# Reading a minibinder's interface with a spore coat protein

The target is a spore coat protein from Bacillales.

Target sequence: MRQNEMWQPVLTELYNSLYGEQMVCSMSTELFHIPETQNLQGNSEMHASLVPASYHRVTATGSAQRLVNGESAPTIIATLVACIQNAERLDRDVHSGLLVMRDSAPAAFKPVLETIIRWQEHAELHLQKAKELTNQNIGAAPRVGYYTDLRHGKSCSCQRNRAVYY

Starting binder: EDLQIKELRELGKERRRFYRALGEQMGASPEEIEQMLKPVDDMVQLIADSRLTWKALNGIDPDAD

A model of the two together, with the target as the first chain:
């Protein structure tokens, strides 16, 4: 019960991020098939990052679902963390490409691109929330007290980057 | 009726089914799913309107392929 309640908020944020990312995919695919917009500057580079960013979101969502279902293998958490980080990195390239596309688009299509950018922002926001919640859950994991030299009479919250898991 | 709008309307039905299924996977209530579908409908209409506006500005028959 506690594990599924720890990971359900992460899963929820990942689904919300995936929804926004799918809206970006849906709208940009339509523009790719329109001759007026298929050759916009930045379009190929944006799509090259959007595809793997989508893959990492789907994989992260699957990993979070497995954690909600009670699976506990360390590789599931490692995959979740890595896929969130990879999607976050690729999102910067997607977002930058969308800005280039908007700046070069015919005036009639600029509102479409502004809408796509807002969906990308939505996807990024929820990915960031999933990342923060994941880090909180990892930080709540049990610790062995073999390394107490940085603790000064309270919890082991100092120096999170020096925590040891066995 | 404009052929481009008709094609986009059919794509909109397919996309509505996809996003409804996604909302169900998320455990969203029927009201929450309908709120998720509103942007899908708006997206389809925005693209259709932008393409018709572009054709009009460039002197292209909206019914031309």
């Amino acid at each position: 019960m506690r594990q599924n309640e720890m990971w359900q908020p992460v899963l929820t944020e990942l689904y919300n991020s995936l929804y926004g990312e799918q809206m970006v995919c849906s709208m940009s695919t339509e523009l790719f098939h329109i001759p007026e917009t298929q050759n916009l500057q930045g379009n190929s580079e944006m799509h090259a990052s959007l595809v793997p960013a989508s893959y990492h979101r789907v994989t992260a969502t699957g990993s979070a679902q497995r954690l909600v279902n009670g699976e506990s293998a360390p590789t599931i958490i490692a995959t979740l963390v890595a896929c969130i980080q990879n999607a976050e990195r690729l999102d910067r390239d997607v977002h930058s490409g969308l800005l280039v596309m908007r700046d070069s688009a015919p005036a009639a299509f600029k509102p479409v691109l502004e809408t796509i950018i807002r969906w990308q922002e939505h996807a990024e926001l929820h990915l960031q929330k999933a990342k923060e919640l994941t880090n909180q859950n990892i930080g709540a994991a049990p610790r062995v007290g073999y390394y107490t030299d940085l603790r000064h009479g309270k919890s082991c919250s100092c120096q999170r980057n020096r925590a040891v898991y066995y | 009726e404009d052929l481009q709008i008709k094609e986009l309307r059919e794509l909109g039905k397919e996309r509505r089914r996809f996003y409804r299924a996604l909302g169900e996977q998320m455990g969203a209530s029927p009201e929450e799913i309908e709120q998720m579908l509103k942007p899908v409908d708006d997206m389809v209409q925005l693209i259709a309107d932008s393409r018709l506006t572009w054709k009009a500005l460039n002197g292209i028959d909206p019914d031309a392929d």

Every structure and every shift in binding described here comes from computation, not measurement.

## Contacts along both binder helices

Trial 1 is L22H/M26Q/L46E/I47L. On the binder's first helix, L22 touches target Y15 and Y19, and M26 touches target Y15. On its second, L46 meets target P111, V112 and T115, and I47 meets target E30 and V112. Will the target be bound less tightly?

Prediction: Yes, far less tightly, with no reliable binding pose. Putting polar side chains at three hydrophobic contacts is a plausible cause.

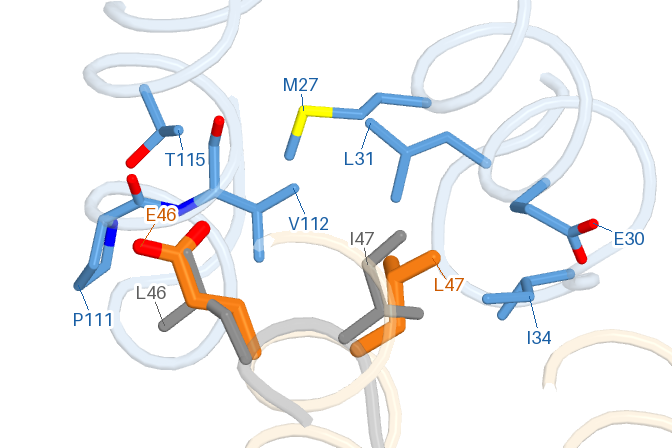
I47L and L46E overlaid on the starting pose, with old side chains gray, new ones orange, and target M27, E30, L31, I34, P111, V112 and T115 blue. Throughout, dashed lines are the polar contacts of just the one model drawn; some don't hold up in repeat predictions, and the text doesn't count them.

Trial 2 is L8F/L46V/I47T/R51M. Binder L8 grazes target E30, L46 and I47 share target V112, and R51 lies against target I34 and F109 while pairing with target E36. Is this variant a weaker or stronger partner?

Prediction: Much weaker, it appears, and its placement is uncertain. Smaller side chains and a lost charge could both contribute.

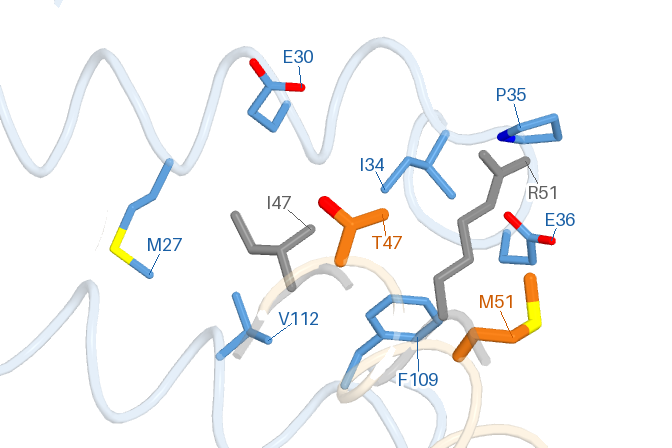
R51M and I47T overlaid on the starting pose, near target E30, I34, E36, F109 and V112.

Trial 3 is R15Y/Q25F/M36G/W54H. Binder R15 forms a hydrogen bond with target S26 and a salt bridge with target E30. Q25 touches target Y15, M36 touches target Y19, and W54 covers target E36, P106, A108 and F109. Do these mutations improve recognition?

Prediction: No, recognition worsens sharply. Without a dependable model of the complex, the blame cannot be divided.

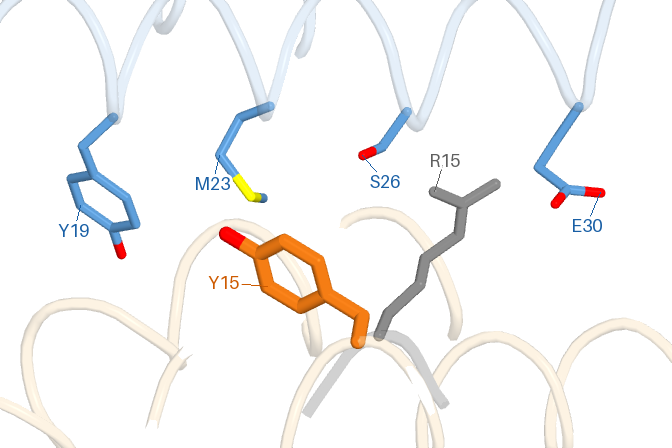
R15Y overlaid on the starting pose, near target Y19, M23, S26 and E30.

Trial 4, R15Y/P39Y/R51Y/W54N, replaces both salt-bridging arginines, the broadly packed W54, and P39, which rests on target W119. Which way does affinity shift?

Prediction: Downward; affinity likely drops a long way. No clear pose emerges, though losing the partners of target E30 and E36 may matter.

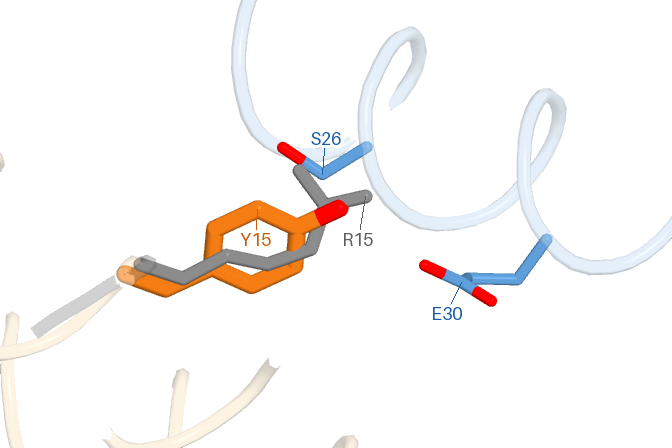
R15Y overlaid on the starting pose, beside target S26 and E30.

Trial 5, R15F/L22F/M26W/M36F, puts aromatic rings in place of the arginine facing target S26 and E30 and three residues around target Y15 and Y19. Will the target be held less tightly?

Prediction: Yes, far less tightly, again without a trustworthy pose. The rings may be too bulky here. The starting design remains the current lead.

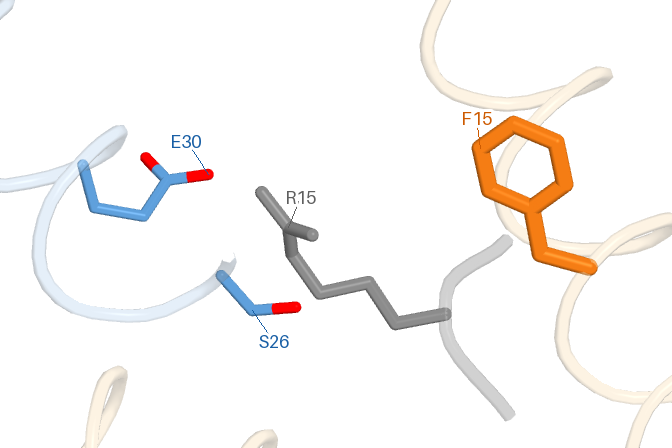
R15F overlaid on the starting pose, beside target S26 and E30.

## Around target S26 and V112

Trial 6, Y19F, removes one hydroxyl. Binder Y19 nestles against target Y19, Q22 and M23, hydrogen bonding to the backbone of the last two and to target S26. Is the variant a weaker or stronger partner?

Prediction: Much stronger, it appears, and it becomes the current lead. F19 keeps the packing without the hydrogen bonds. Binder Q4 now reaches target P35, and L8 and I47 reach target I34. In this sequence, the hydroxyl's bonds may not repay the cost of taking it out of water.

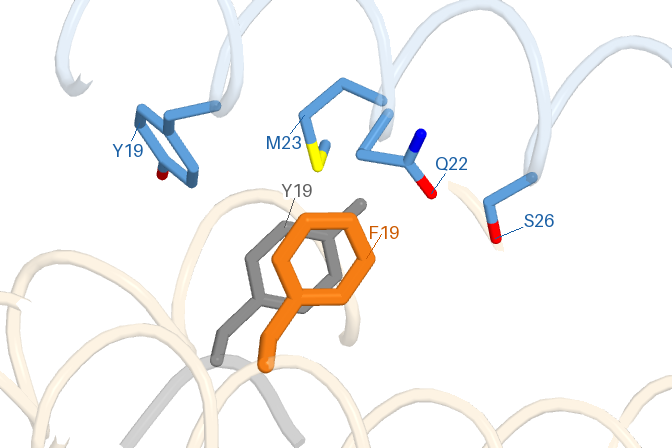
Y19F among target Y19, Q22, M23 and S26.

Trial 7 is R15Y/A21R/L22F/S50A. Binder R15 leans on target S26, A21 has no steady contact, and L22 meets target Y15 and Y19. S50 touches target F109 and hydrogen bonds to the backbone of target A108. Does recognition improve?

Prediction: No, it worsens greatly, and the pose shifts. Binder Y15 hydrogen bonds to target E30, R21 brushes target Y166, and F22 trades target Y15 for L18. A50 loses the backbone bond, while Q4 and L8 lose their packing. The new contacts apparently do not offset the losses.

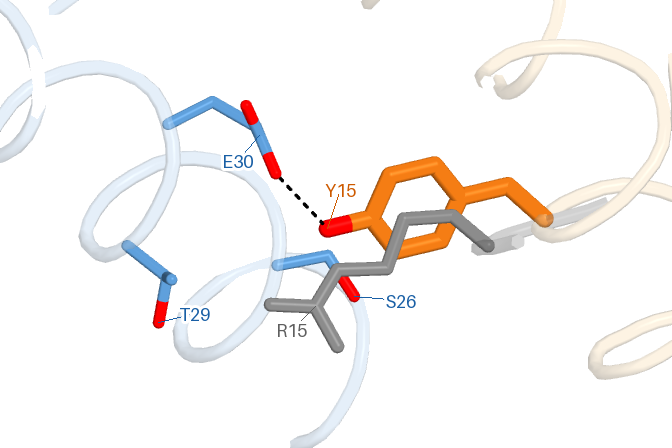
R15Y beside target S26, T29 and E30.

Trial 8, L46I, changes a leucine that sits against target V112. In which direction does affinity move?

Prediction: Downward; affinity likely drops. I46 still touches target V112, so the contacts do not explain the loss. Isoleucine branches closer to the backbone and may fit this helical position less well.

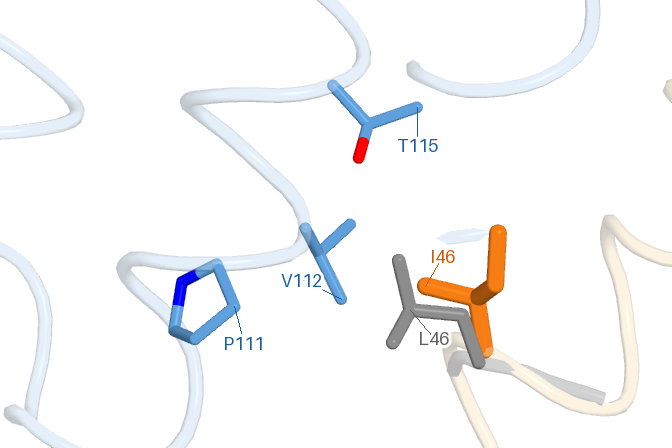
L46I near target P111, V112 and T115.

Trial 9 makes R15Y alone, replacing the arginine lying against target S26. Will the target be bound less tightly?

Prediction: Yes, far less tightly, with no convincing pose. This mutation is enough to damage the current lead, so it may have hurt the earlier combinations too. A flexible, positive side chain probably suits the neighborhood of target E30 better than a rigid ring.

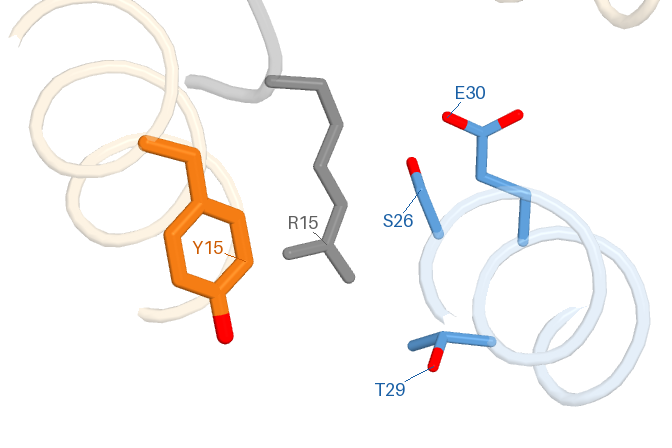
R15Y overlaid on the current lead's pose, beside target S26, T29 and E30.

Trial 10, F19I, replaces the ring that contacts target Y19, Q22 and M23. Does that make a weaker or stronger partner?

Prediction: Weaker, it appears. I19 keeps target Y19 and M23 but loses Q22, although binder L22 gains target L18. Isoleucine probably cannot span the surface that a ring covers.

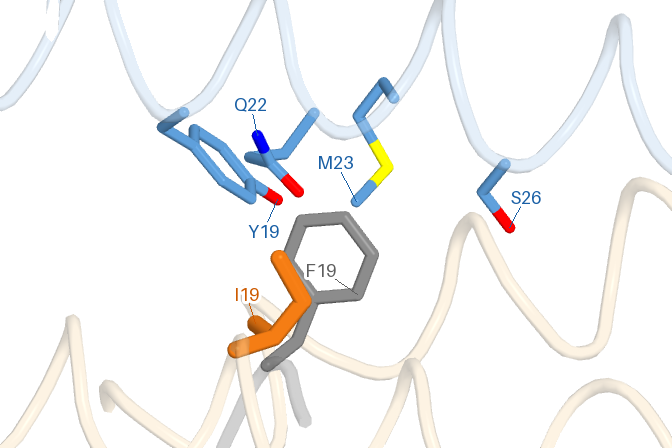
F19I among target Y19, Q22, M23 and S26.

## Beside target E30 and H33

Trial 11, L11R, swaps a first-helix leucine touching target H33 for arginine. Does it confer improved recognition?

Prediction: Yes, recognition improves, and L11R joins Y19F in the current lead. R11 keeps target H33 and adds packing and a salt bridge with target E30. Binder R15 gains target E30 and M43 gains target M23, while L8 and I47 release target I34. Arginine likely works because its long stem packs while its tip pairs with the acid.

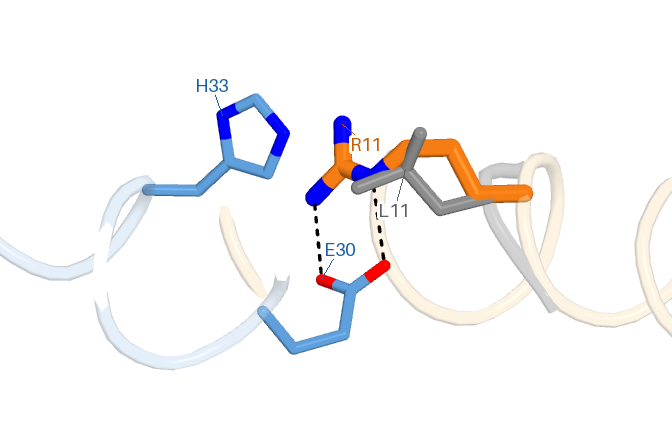
L11R beside target E30 and H33.

Trial 12 is Q4D/R11L/G12R/I47L. Binder Q4 touches target P35, R11 holds target E30 and H33, G12 has no steady partner, and I47 meets target E30 and V112. Which way does affinity go?

Prediction: Downward, and likely steeply. D4 loses target P35, L11 touches target E30 without a salt bridge, R12 finds no lasting contact, and L47 keeps the same neighbors. Binder L8 and R15 also lose packing. A loosened grip around target E30 may be part of the cause.

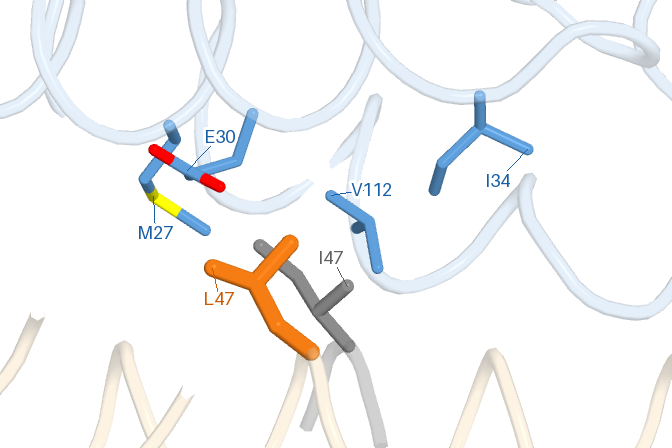
I47L near target M27, E30, I34 and V112.

## From target A108 to the tyrosines

Trial 13, T53I, changes a second-helix threonine resting on target A108. Will the target be bound less tightly?

Prediction: No, about equally tightly, so the current lead keeps T53. I53 makes the same contact, suggesting that the hydroxyl matters little.

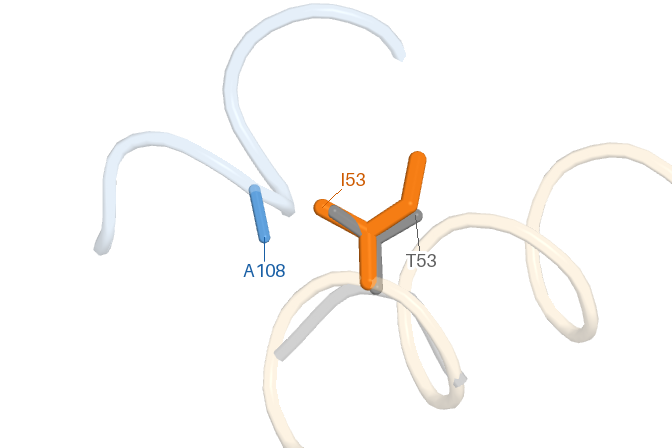
T53I beside target A108.

Trial 14, F19V, shrinks the side chain spanning target Y19, Q22 and M23. Is this a weaker or stronger partner?

Prediction: Weaker, it appears. V19 retains only target Y19, although binder V40 picks up target M23. As with isoleucine, a short, branched side chain seems to lack the reach.

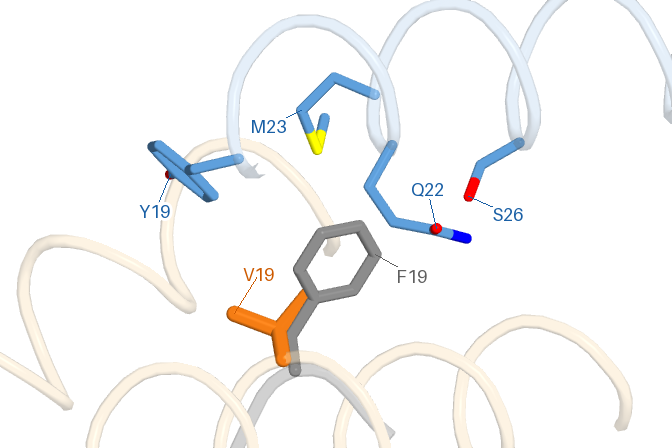
F19V among target Y19, Q22, M23 and S26.

Trial 15, S50F, replaces the serine that touches target F109 and bonds to the backbone of target A108. Does recognition improve?

Prediction: No, it worsens. F50 contacts target L31, I34, A108, F109 and V112, and R51 gains target I34. But the hydrogen bond disappears, as do R51's salt bridge and the packing of M43 with target M23 and L46 with target P111. The ring may win its contacts by displacing its neighbors.

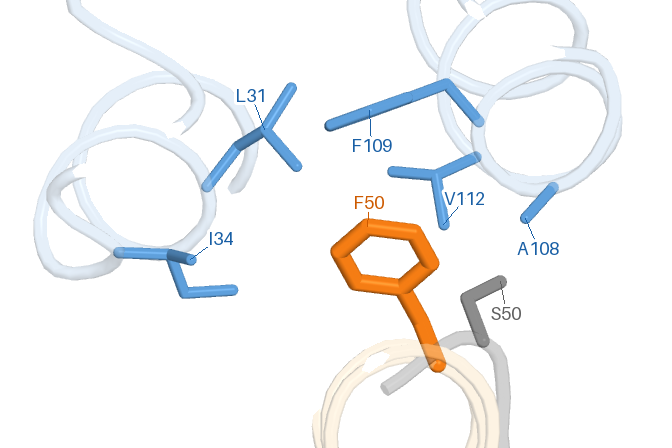
S50F among target L31, I34, A108, F109 and V112.

Trial 16 is D2S/F19Y/P39N/R51I. Binder D2 sits in a loop with no steady target contact, F19 covers target Y19, Q22 and M23, and P39 meets target W119. R51 touches target F109 and pairs with target E36. In which direction does affinity shift?

Prediction: Upward; affinity likely rises, and all four mutations enter the current lead. S2 stays free, while binder Y19 regains its hydrogen bonds. N39 keeps target W119 and hydrogen bonds to target Y19, which loses its bond to the backbone of binder M36. I51 lies against target I34 and F109, a plausible hydrophobic match. No single mutation can take the credit, and since Y19F helps on its own, the others may be offsetting or accommodating the restored hydroxyl.

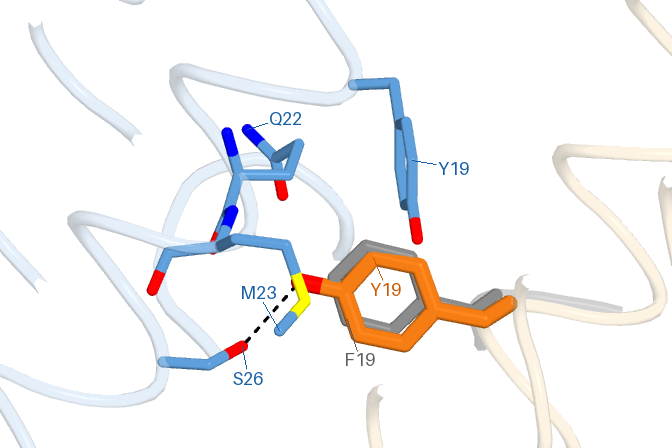
F19Y among target Y19, Q22, M23 and S26.

Trial 17, Q25S, shortens a glutamine that lies against target Y15 and hydrogen bonds to it. Will the target be held less tightly?

Prediction: No, about equally tightly, and the current lead keeps Q25. S25 only grazes target Y15, while binder M26 gains target N16, which may compensate.

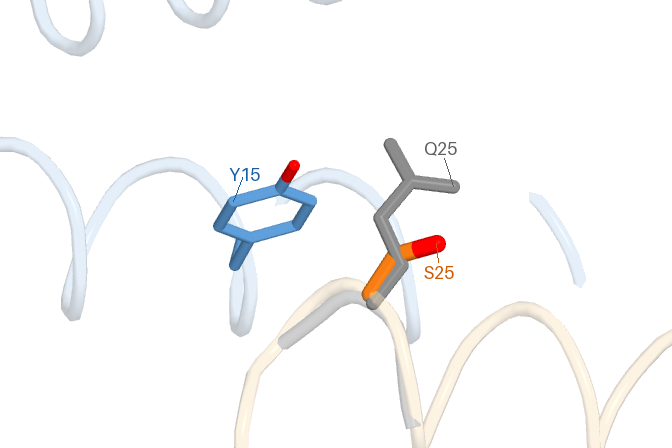
Q25S beside target Y15.

## The whole interface

The best design is that of trial 16, predicted to bind far better than the start. It differs from the start by D2S/L11R/P39N/R51I.

Final binder: ESLQIKELRERGKERRRFYRALGEQMGASPEEIEQMLKNVDDMVQLIADSILTWKALNGIDPDAD

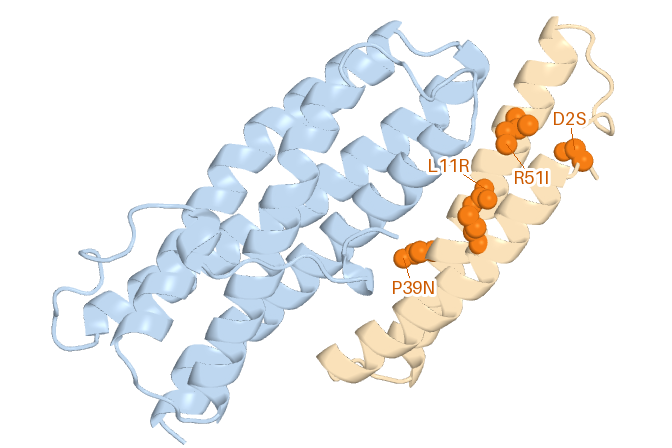
The final complex, with the target pale blue, the binder pale orange, and side chains that differ from the start as orange spheres.

On the binder's first helix, the predictions favor arginines at 11 and 15, both pairing with target E30. They also favor an aromatic ring at 19 across target Y19, Q22 and M23. Phenylalanine wins the direct comparison there, though the best design carries tyrosine.

On the second helix, they favor leucine at 46 against target V112 and a small hydrogen-bonding serine at 50 beside target A108. Asparagine at 39 and isoleucine at 51 are supported only as part of a combination. Hydrophobic L22, M26, M36, M43, I47 and W54 fill out the binder's contact surface, though none is tested alone, while positions 25 and 53 tolerate the single changes tried.

The predictions argue against tyrosine at binder position 15, short branched side chains at 19, isoleucine at 46, phenylalanine at 50, and making several hydrophobic contacts polar or bulkier at once.